Mutating a helical minibinder against Cas2

Target, the CRISPR-associated endoribonuclease Cas2 from Bacillota: MGLYFNLSEEEREFAKQKTMFCLIIYDIRSNKRRLKLSKLLEGYGVRVQKSCFEVDLSRNDYQSLLKDIEGFYKADEEDSIIVYVTTKEEVTSFSPYHSAEKLDDILFF

Starting binder, 89 residues: SRPPTKEEREEQAEIARDIHIIIIMWWQIIRAQLADSSPKNKKKLRKEVRKLLKEIKRLLKMKYITKRSRQILKVLRKALKELYEDLLQ

Predicted complex (target, then binder):
């Protein structure tokens, strides 16, 4: 039984707002492997472009996604997968400024 | 090999900031296309995609670009070309 058993619908929606908002971009050379990754990602979020998914996940589901991507990835296939995590505000805000000077917050497989 | 010089570190930081900006702007274009699929908006968004592709081309030519930044930019370039083709429809 979950911690939210007696919560109102508003309280449940508020709790869900603490999520990992991510864009997943990939370049997978094999058509068979690309389809496999696509099906995996459909379990987590919504395709927004041919090789791109948008996901909005609990922290636990985000860790499951990363584990699944790590299990899919094969270094010798010359495939690439980018996981970019940010805030909904940054994506909806019209601002060209960015202060990050390193790629540490961009996961690249 | 040696640690990067100050000049090298500054350029690599600039490239990293530009990569973040490109990803965010690309994401915003995707969402704008989903919100308004009219031919007029698609034409406007294609102009924005061309600007991002030009920026990627510039960054890929920078002297001190790291292997990781190059790899990320190549993935983004392919994704933006696919978005451009989608916006032609």
């Amino acid at each position: 039984m979950g911690l939210y058993f007696n919560l109102s619908e508003e309280e449940r929606e508020f709790a869900k707002q603490k999520t990992m908002f991510c864009l997943i971009i990939y370049d997978i050379r094999s058509n068979k492997r690309r389809l496999k990754l696509s099906k995996l990602l459909e379990g987590y979020g919504v395709r927004v472009q041919k090789s791109c998914f948008e996901v909005d996940l609990s922290r636990n589901d985000y860790q499951s996604l990363l584990k699944d991507i790590e299990g899919f990835y094969k270094a010798d296939e010359e495939d690439s997968i980018i996981v970019y995590v940010t805030t909904k505000e940054e994506v909806t805000s019209f601002s060209p400024y960015h202060s990050a000077e390193k790629l540490d917050d961009i996961l690249f497989f | 090999s040696r640690p990067p010089t100050k000049e090298e570190r500054e350029e690599q930081a600039e490239i990293a900031r530009d990569i973040h900006i490109i990803i965010i702007m690309w994401w915003q274009i995707i969402r704008a296309q989903l919100a308004d699929s009219s031919p007029k908006n698609k034409k406007k968004l294609r102009k924005e995609v061309r600007k991002l592709l030009k920026e990627i081309k510039r960054l890929l030519k920078m002297k001190y670009i790291t292997k990781r930044s190059r790899q990320i930019l190549k993935v983004l370039r392919k994704a933006l070309k696919e978005l451009y083709e989608d916006l032609l429809q």

The binder's first and third helices face a site made of target strands, a short helix and the loops of the C-terminal tail. The site mixes hydrophobic residues (Leu23, Ile25, Ile82, Val91, Leu103, Ile106) with polar ones (Asp27, Gln49, Glu54, Tyr84, Asp105). All structures and outcomes here come from computation, with no experimental measurement. Mutations always refer to the binder, and each design is compared with the reference, the best sequence so far.

Design 1 combines A16G, W27F, V75T and E82Q. In the reference, Ala16 lies against target Glu101 to Leu103, Trp27 hydrogen-bonds to target Glu54 amid hydrophobic residues, Val75 meets target Asp27 and Ile82, and Glu82 meets target Lys50. Predicted affinity falls. Phe27 cannot make the hydrogen bond and Gly16 only grazes the tail. Either loss could outweigh the new bond from Thr75 to target Ser80.

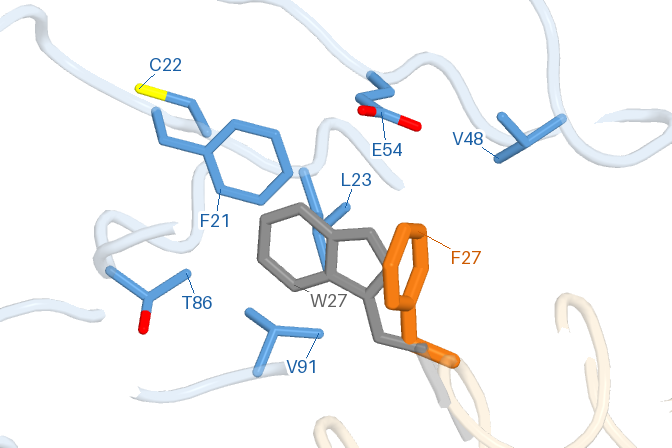
W27F near target Phe21, Leu23, Glu54 and Val91, with the old side chain gray, the new one orange and target residues blue. Here and below, any dashes link polar atoms that lie close in one sampled model; the text follows the consensus of the predictions, so the two can differ.

Design 2 makes E85D, at a third-helix position without lasting target contact. The mutation is predicted to be neutral. Asp85 is equally uninvolved and keeps the charge.

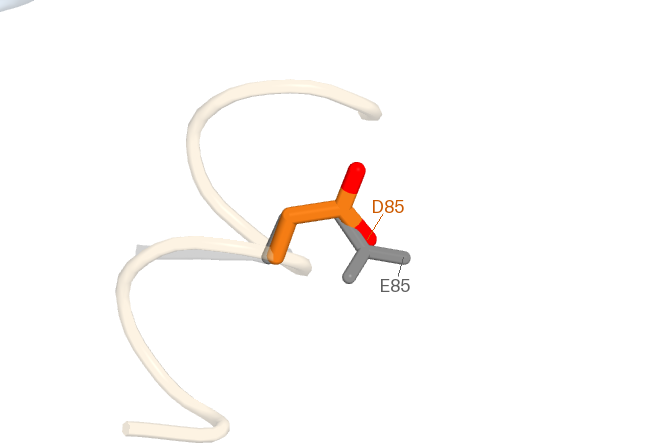
E85D, with no target residue near enough to draw.

Design 3 carries R31E, S69N, K78Y and E82K. Arg31 and Lys78 form salt bridges with target Glu54 and Asp27, Ser69 grazes target Leu103, and Glu82 sits by target Lys50. It ranks far lower, and no reliable complex emerges. Like charges facing target Glu54 and Lys50 are a plausible cause.

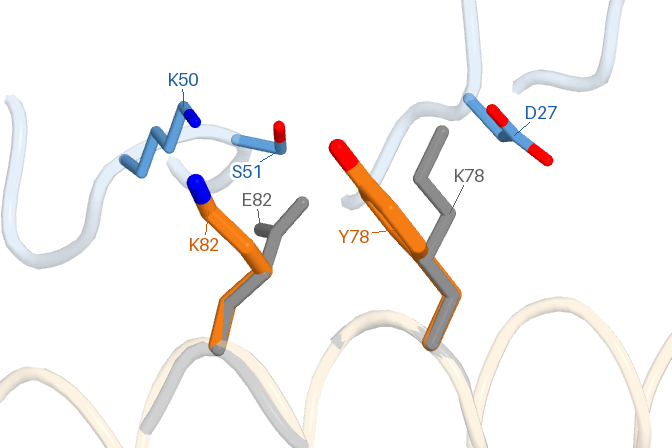
E82K and K78Y overlaid on the reference pose, with target Asp27, Lys50 and Ser51.

Design 4 brings together A16S, I30V, K78E and E82K. The old residues touch the target's tail, Gln49, Asp27 and Lys50, respectively. Predicted affinity falls sharply. Glu78 loses the salt bridge and Lys82 hydrogen-bonds to target Ser51. Both reversals put like charges near each other, which probably contributes.

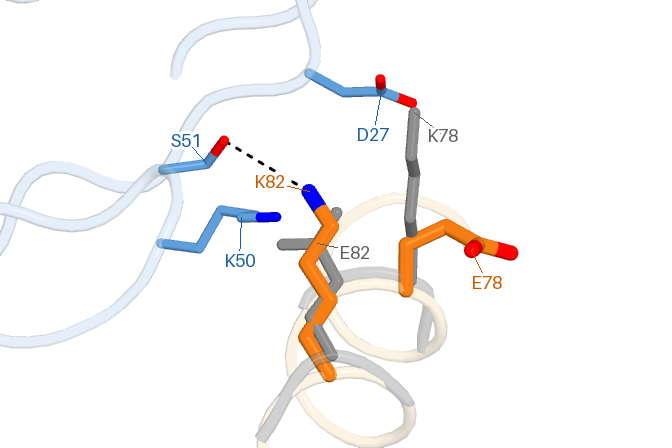
E82K and K78E beside target Asp27, Lys50 and Ser51.

Design 5 tests I30V alone, where Ile30 rests against target Gln49. The ranking hardly moves. Val30 meets target Val48 instead, apparently a fair exchange, so this mutation by itself does not explain the previous drop.

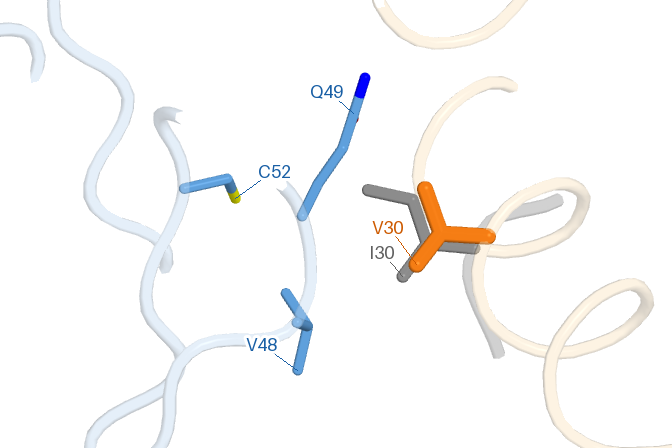
I30V with target Val48, Gln49 and Cys52.

Design 6 introduces A16Q, replacing the alanine next to target Glu101, Lys102 and Leu103. Predicted affinity is about the same. Gln16 retains only the leucine contact, suggesting that the others are dispensable.

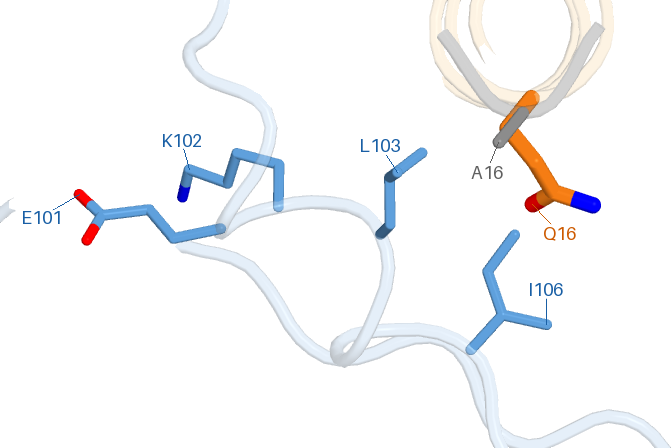
A16Q beside target Glu101, Lys102, Leu103 and Ile106.

Design 7 combines I24D, Q33T, R68F and K78R. Ile24 touches target Tyr84, Gln33 brushes target Gln49, Arg68 hydrogen-bonds to the backbone of target Ile106, and Lys78 pairs with target Asp27. The set is predicted to be deleterious. Asp24 bonds to target Tyr84 but brings charge to a hydrophobic contact. Phe68 trades the backbone bond for contact with target Phe108, and Arg78 keeps the salt bridge but approaches target Arg34. Any of these could be responsible.

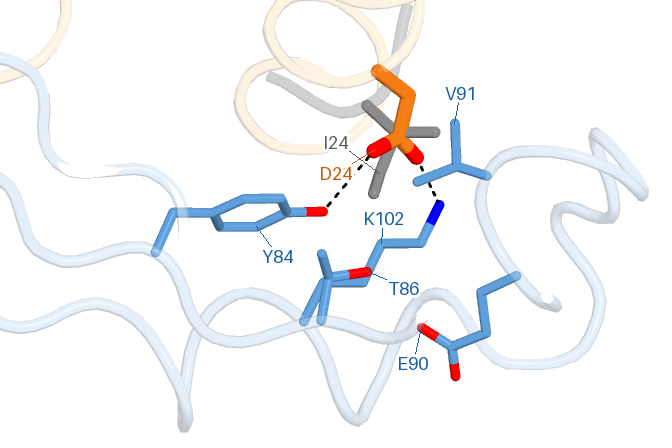
I24D among target Tyr84, Thr86, Glu90 and Val91.

Design 8 makes Q71V, where Gln71 leans on target Phe108. Predicted affinity holds steady. Valine touches the same ring, so the amide seems unnecessary.

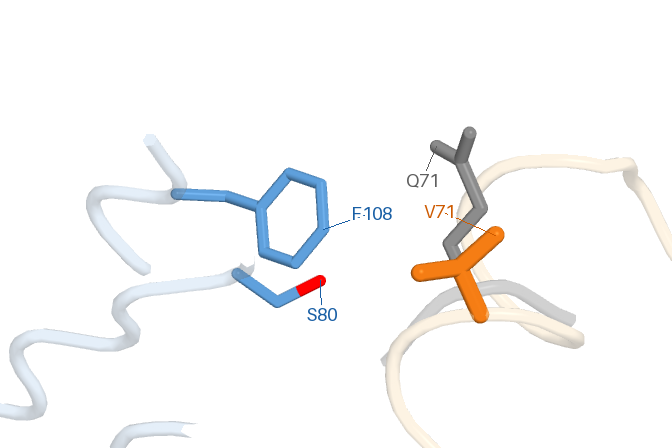
Q71V near target Ser80 and Phe108.

Design 9 carries A13N, H20Y, I21T and D86A. Ala13 touches target Glu101, His20 hydrogen-bonds to target Tyr84 and Asp105, Ile21 has no stable partner, and Asp86 skims target Gln49. It ranks lower. Tyr20 contacts the tail extensively and bonds to its backbone, while Thr21 reaches target Phe94. Losing the histidine's hydrogen bonds may cost more than these gains repay, though no mutation is isolated.

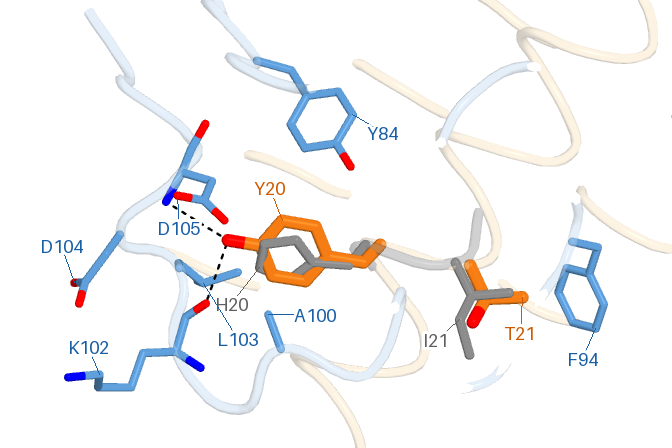
H20Y and I21T with target Tyr84, Phe94, Lys102 and Asp105.

Design 10 makes Q33I, where Gln33 has only slight contact with target Gln49. Predicted affinity rises, and this becomes the reference. Ile33 has no lasting target contact, and binder Arg17 shifts from target Ser99 to His98. The contacts do not explain the gain.

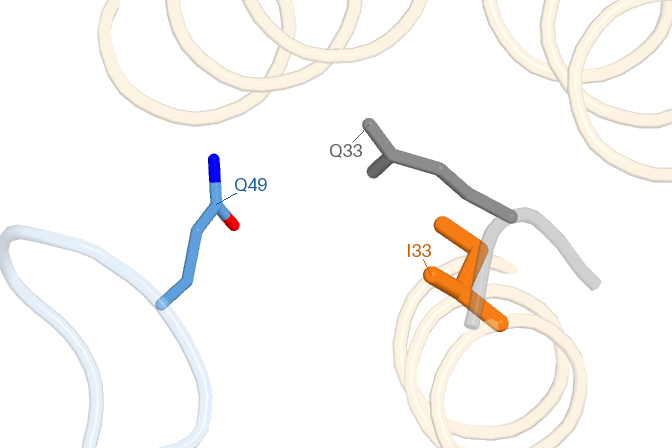
Q33I near target Gln49.

Design 11 adds W27Y. Trp27 spans target Phe21, Cys22, Leu23, Tyr84, Thr86 and Val91 and hydrogen-bonds to target Glu54. The mutation is predicted to be beneficial and is carried forward. Tyr27 touches less, but keeps target Leu23, Val91 and the Glu54 bond, which phenylalanine cannot make. Binder Glu82 and Asp86 gain hydrogen bonds to target Ser51 and Gln49, while binder His20 loses its bonds to target Tyr84 and Lys102. The smaller ring may let the helices settle differently.

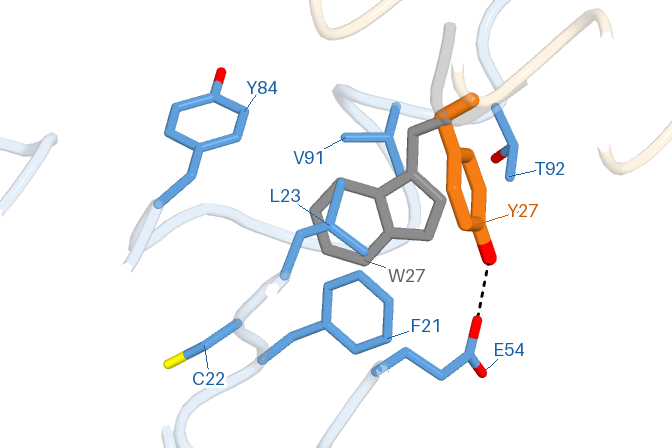
W27Y among target Phe21, Leu23, Glu54, Tyr84 and Val91.

Design 12 tries L83S, where Leu83 now just brushes target Gln49. The result is essentially a tie. Ser83 and binder Glu82 hydrogen-bond to that glutamine while binder Asp86 lets go, so the gain and loss may cancel.

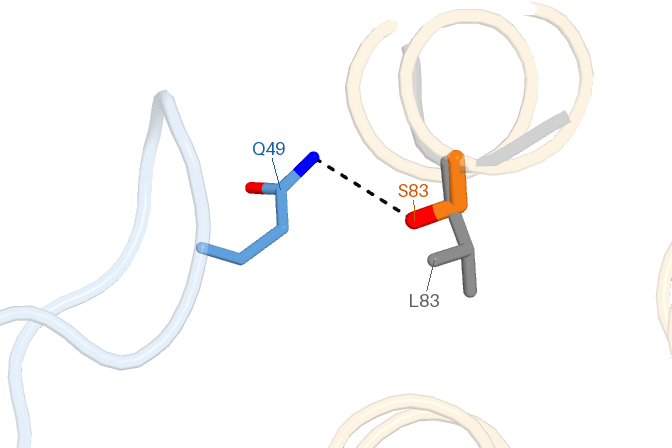
L83S next to target Gln49.

Design 13 combines W26Y, L34M, R50E and K78H. Trp26 lies against target Ile25 and Cys52, Leu34 and Arg50 have no stable target partners, and Lys78 pairs with target Asp27. Predicted affinity is higher, and all four enter the reference. Tyr26 keeps the tryptophan's contacts, Met34 reaches target Val48, and Glu50 stays off the interface. His78 touches target Asp27 without a salt bridge, so that bridge appears optional. Binder Arg68 also gains a bond to the backbone of target Leu103. A closer fit may be the reason, but the credit belongs to the group.

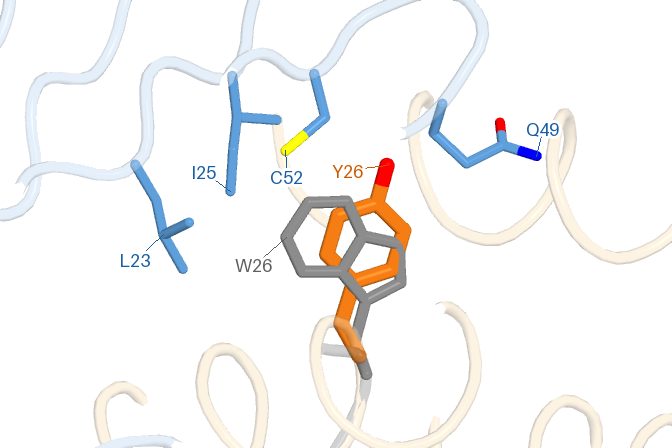
W26Y with target Leu23, Ile25, Gln49 and Cys52.

Design 14 carries I23W, Q71H, I72V and E82T. Ile23 meets target Tyr84 and Ile106, Gln71 meets target Phe108, Ile72 meets target Ile82, Leu103 and Ile106, and Glu82 sits at target Lys50 and Ser51. Predicted affinity is far lower, with no trustworthy binding geometry. Tryptophan may crowd the center of the interface, though the other mutations could also contribute.

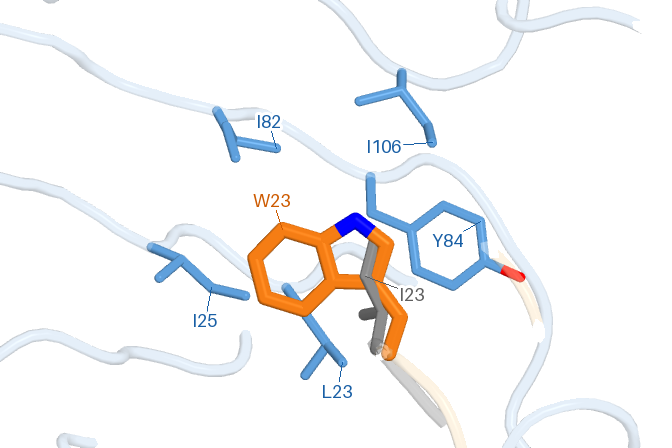
I23W overlaid on the reference pose, with target Leu23, Ile25, Ile82, Tyr84 and Ile106.

Design 15 makes I23Y, Y27F, R68S and E82Q. Ile23 adjoins target Tyr84 and Ile106, while Tyr27, Arg68 and Glu82 hydrogen-bond to target Glu54, the tail backbone and Ser51, respectively. It ranks much lower, and the model cannot place it with confidence. A bulky ring at position 23 and disrupted polar anchors are both plausible causes.

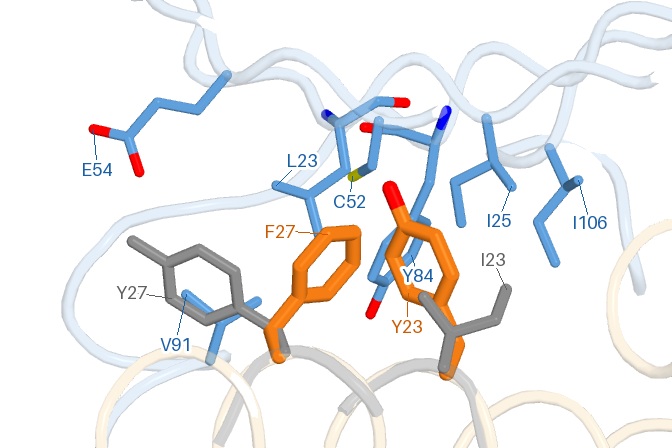
Y27F and I23Y overlaid on the reference pose, with target Leu23, Glu54, Tyr84 and Ile106.

Design 16 combines H20D, Y27W, I30V and S69F. His20 and Tyr27 bond to target Asp105 and Glu54, Ile30 touches target Val48 and Gln49, and Ser69 grazes target Leu103. Predicted affinity falls. Trp27 recovers its broad contacts, Val30 keeps the isoleucine's, and Phe69 rests on target Leu103. Asp20, however, holds only target Tyr84, perhaps repelled by target Asp105. That retreat from the tail and the undoing of W27Y are the likeliest costs.

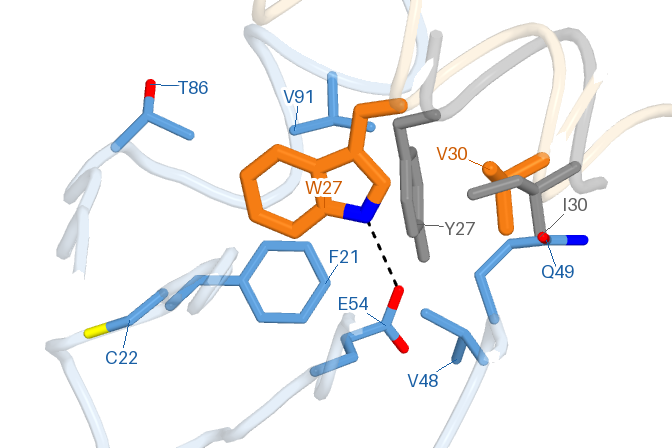
Y27W and I30V with target Phe21, Val48, Gln49, Glu54 and Val91.

The best overall is design 13, which carries W26Y, W27Y, Q33I, L34M, R50E and K78H. It ranks far above the start and has a confidently predicted interface.

Its sequence: SRPPTKEEREEQAEIARDIHIIIIMYYQIIRAIMADSSPKNKKKLRKEVEKLLKEIKRLLKMKYITKRSRQILKVLRHALKELYEDLLQ

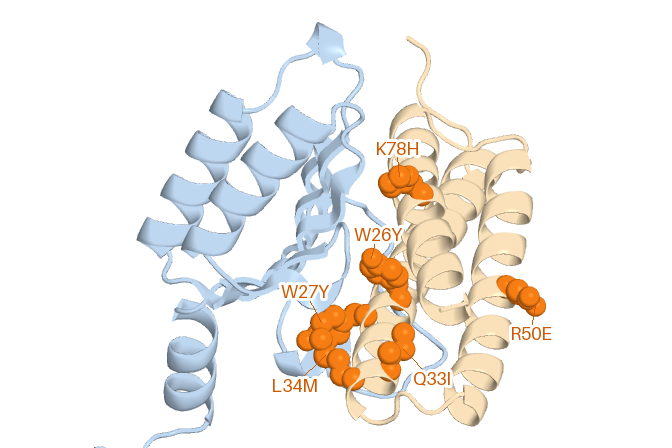
The final complex, target pale blue and binder pale orange, with side chains that differ from the start as orange spheres.

The predictions favor a hydrophobic center with well-placed hydrogen bonds around it. The clearest preference at the interface is binder Tyr27, whose ring covers target Leu23 and Val91 while its hydroxyl reaches target Glu54. The best design also has tyrosine at position 26 over target Ile25 and Cys52, and aliphatic residues at 23, 24, 72 and 75 against target Tyr84, Val91, Ile82 and Ile106. Binder His20 and Arg68 hold the target's tail, Gln28 bonds to the backbone of target Val91 and Ser93, and Glu82 suits target Lys50 and Ser51. Isoleucine is favored over glutamine at 33 for unclear reasons, while binder positions 16, 30, 71, 83 and 85 tolerate the single mutations tried.

The predictions argue against aromatic bulk at binder position 23, phenylalanine at 27, replacing His20, Arg68 or Glu82, and acidic residues at 24, 31 or 78. These warnings come from combined mutations, so each is tentative. Extra contacts alone do not reliably raise predicted affinity.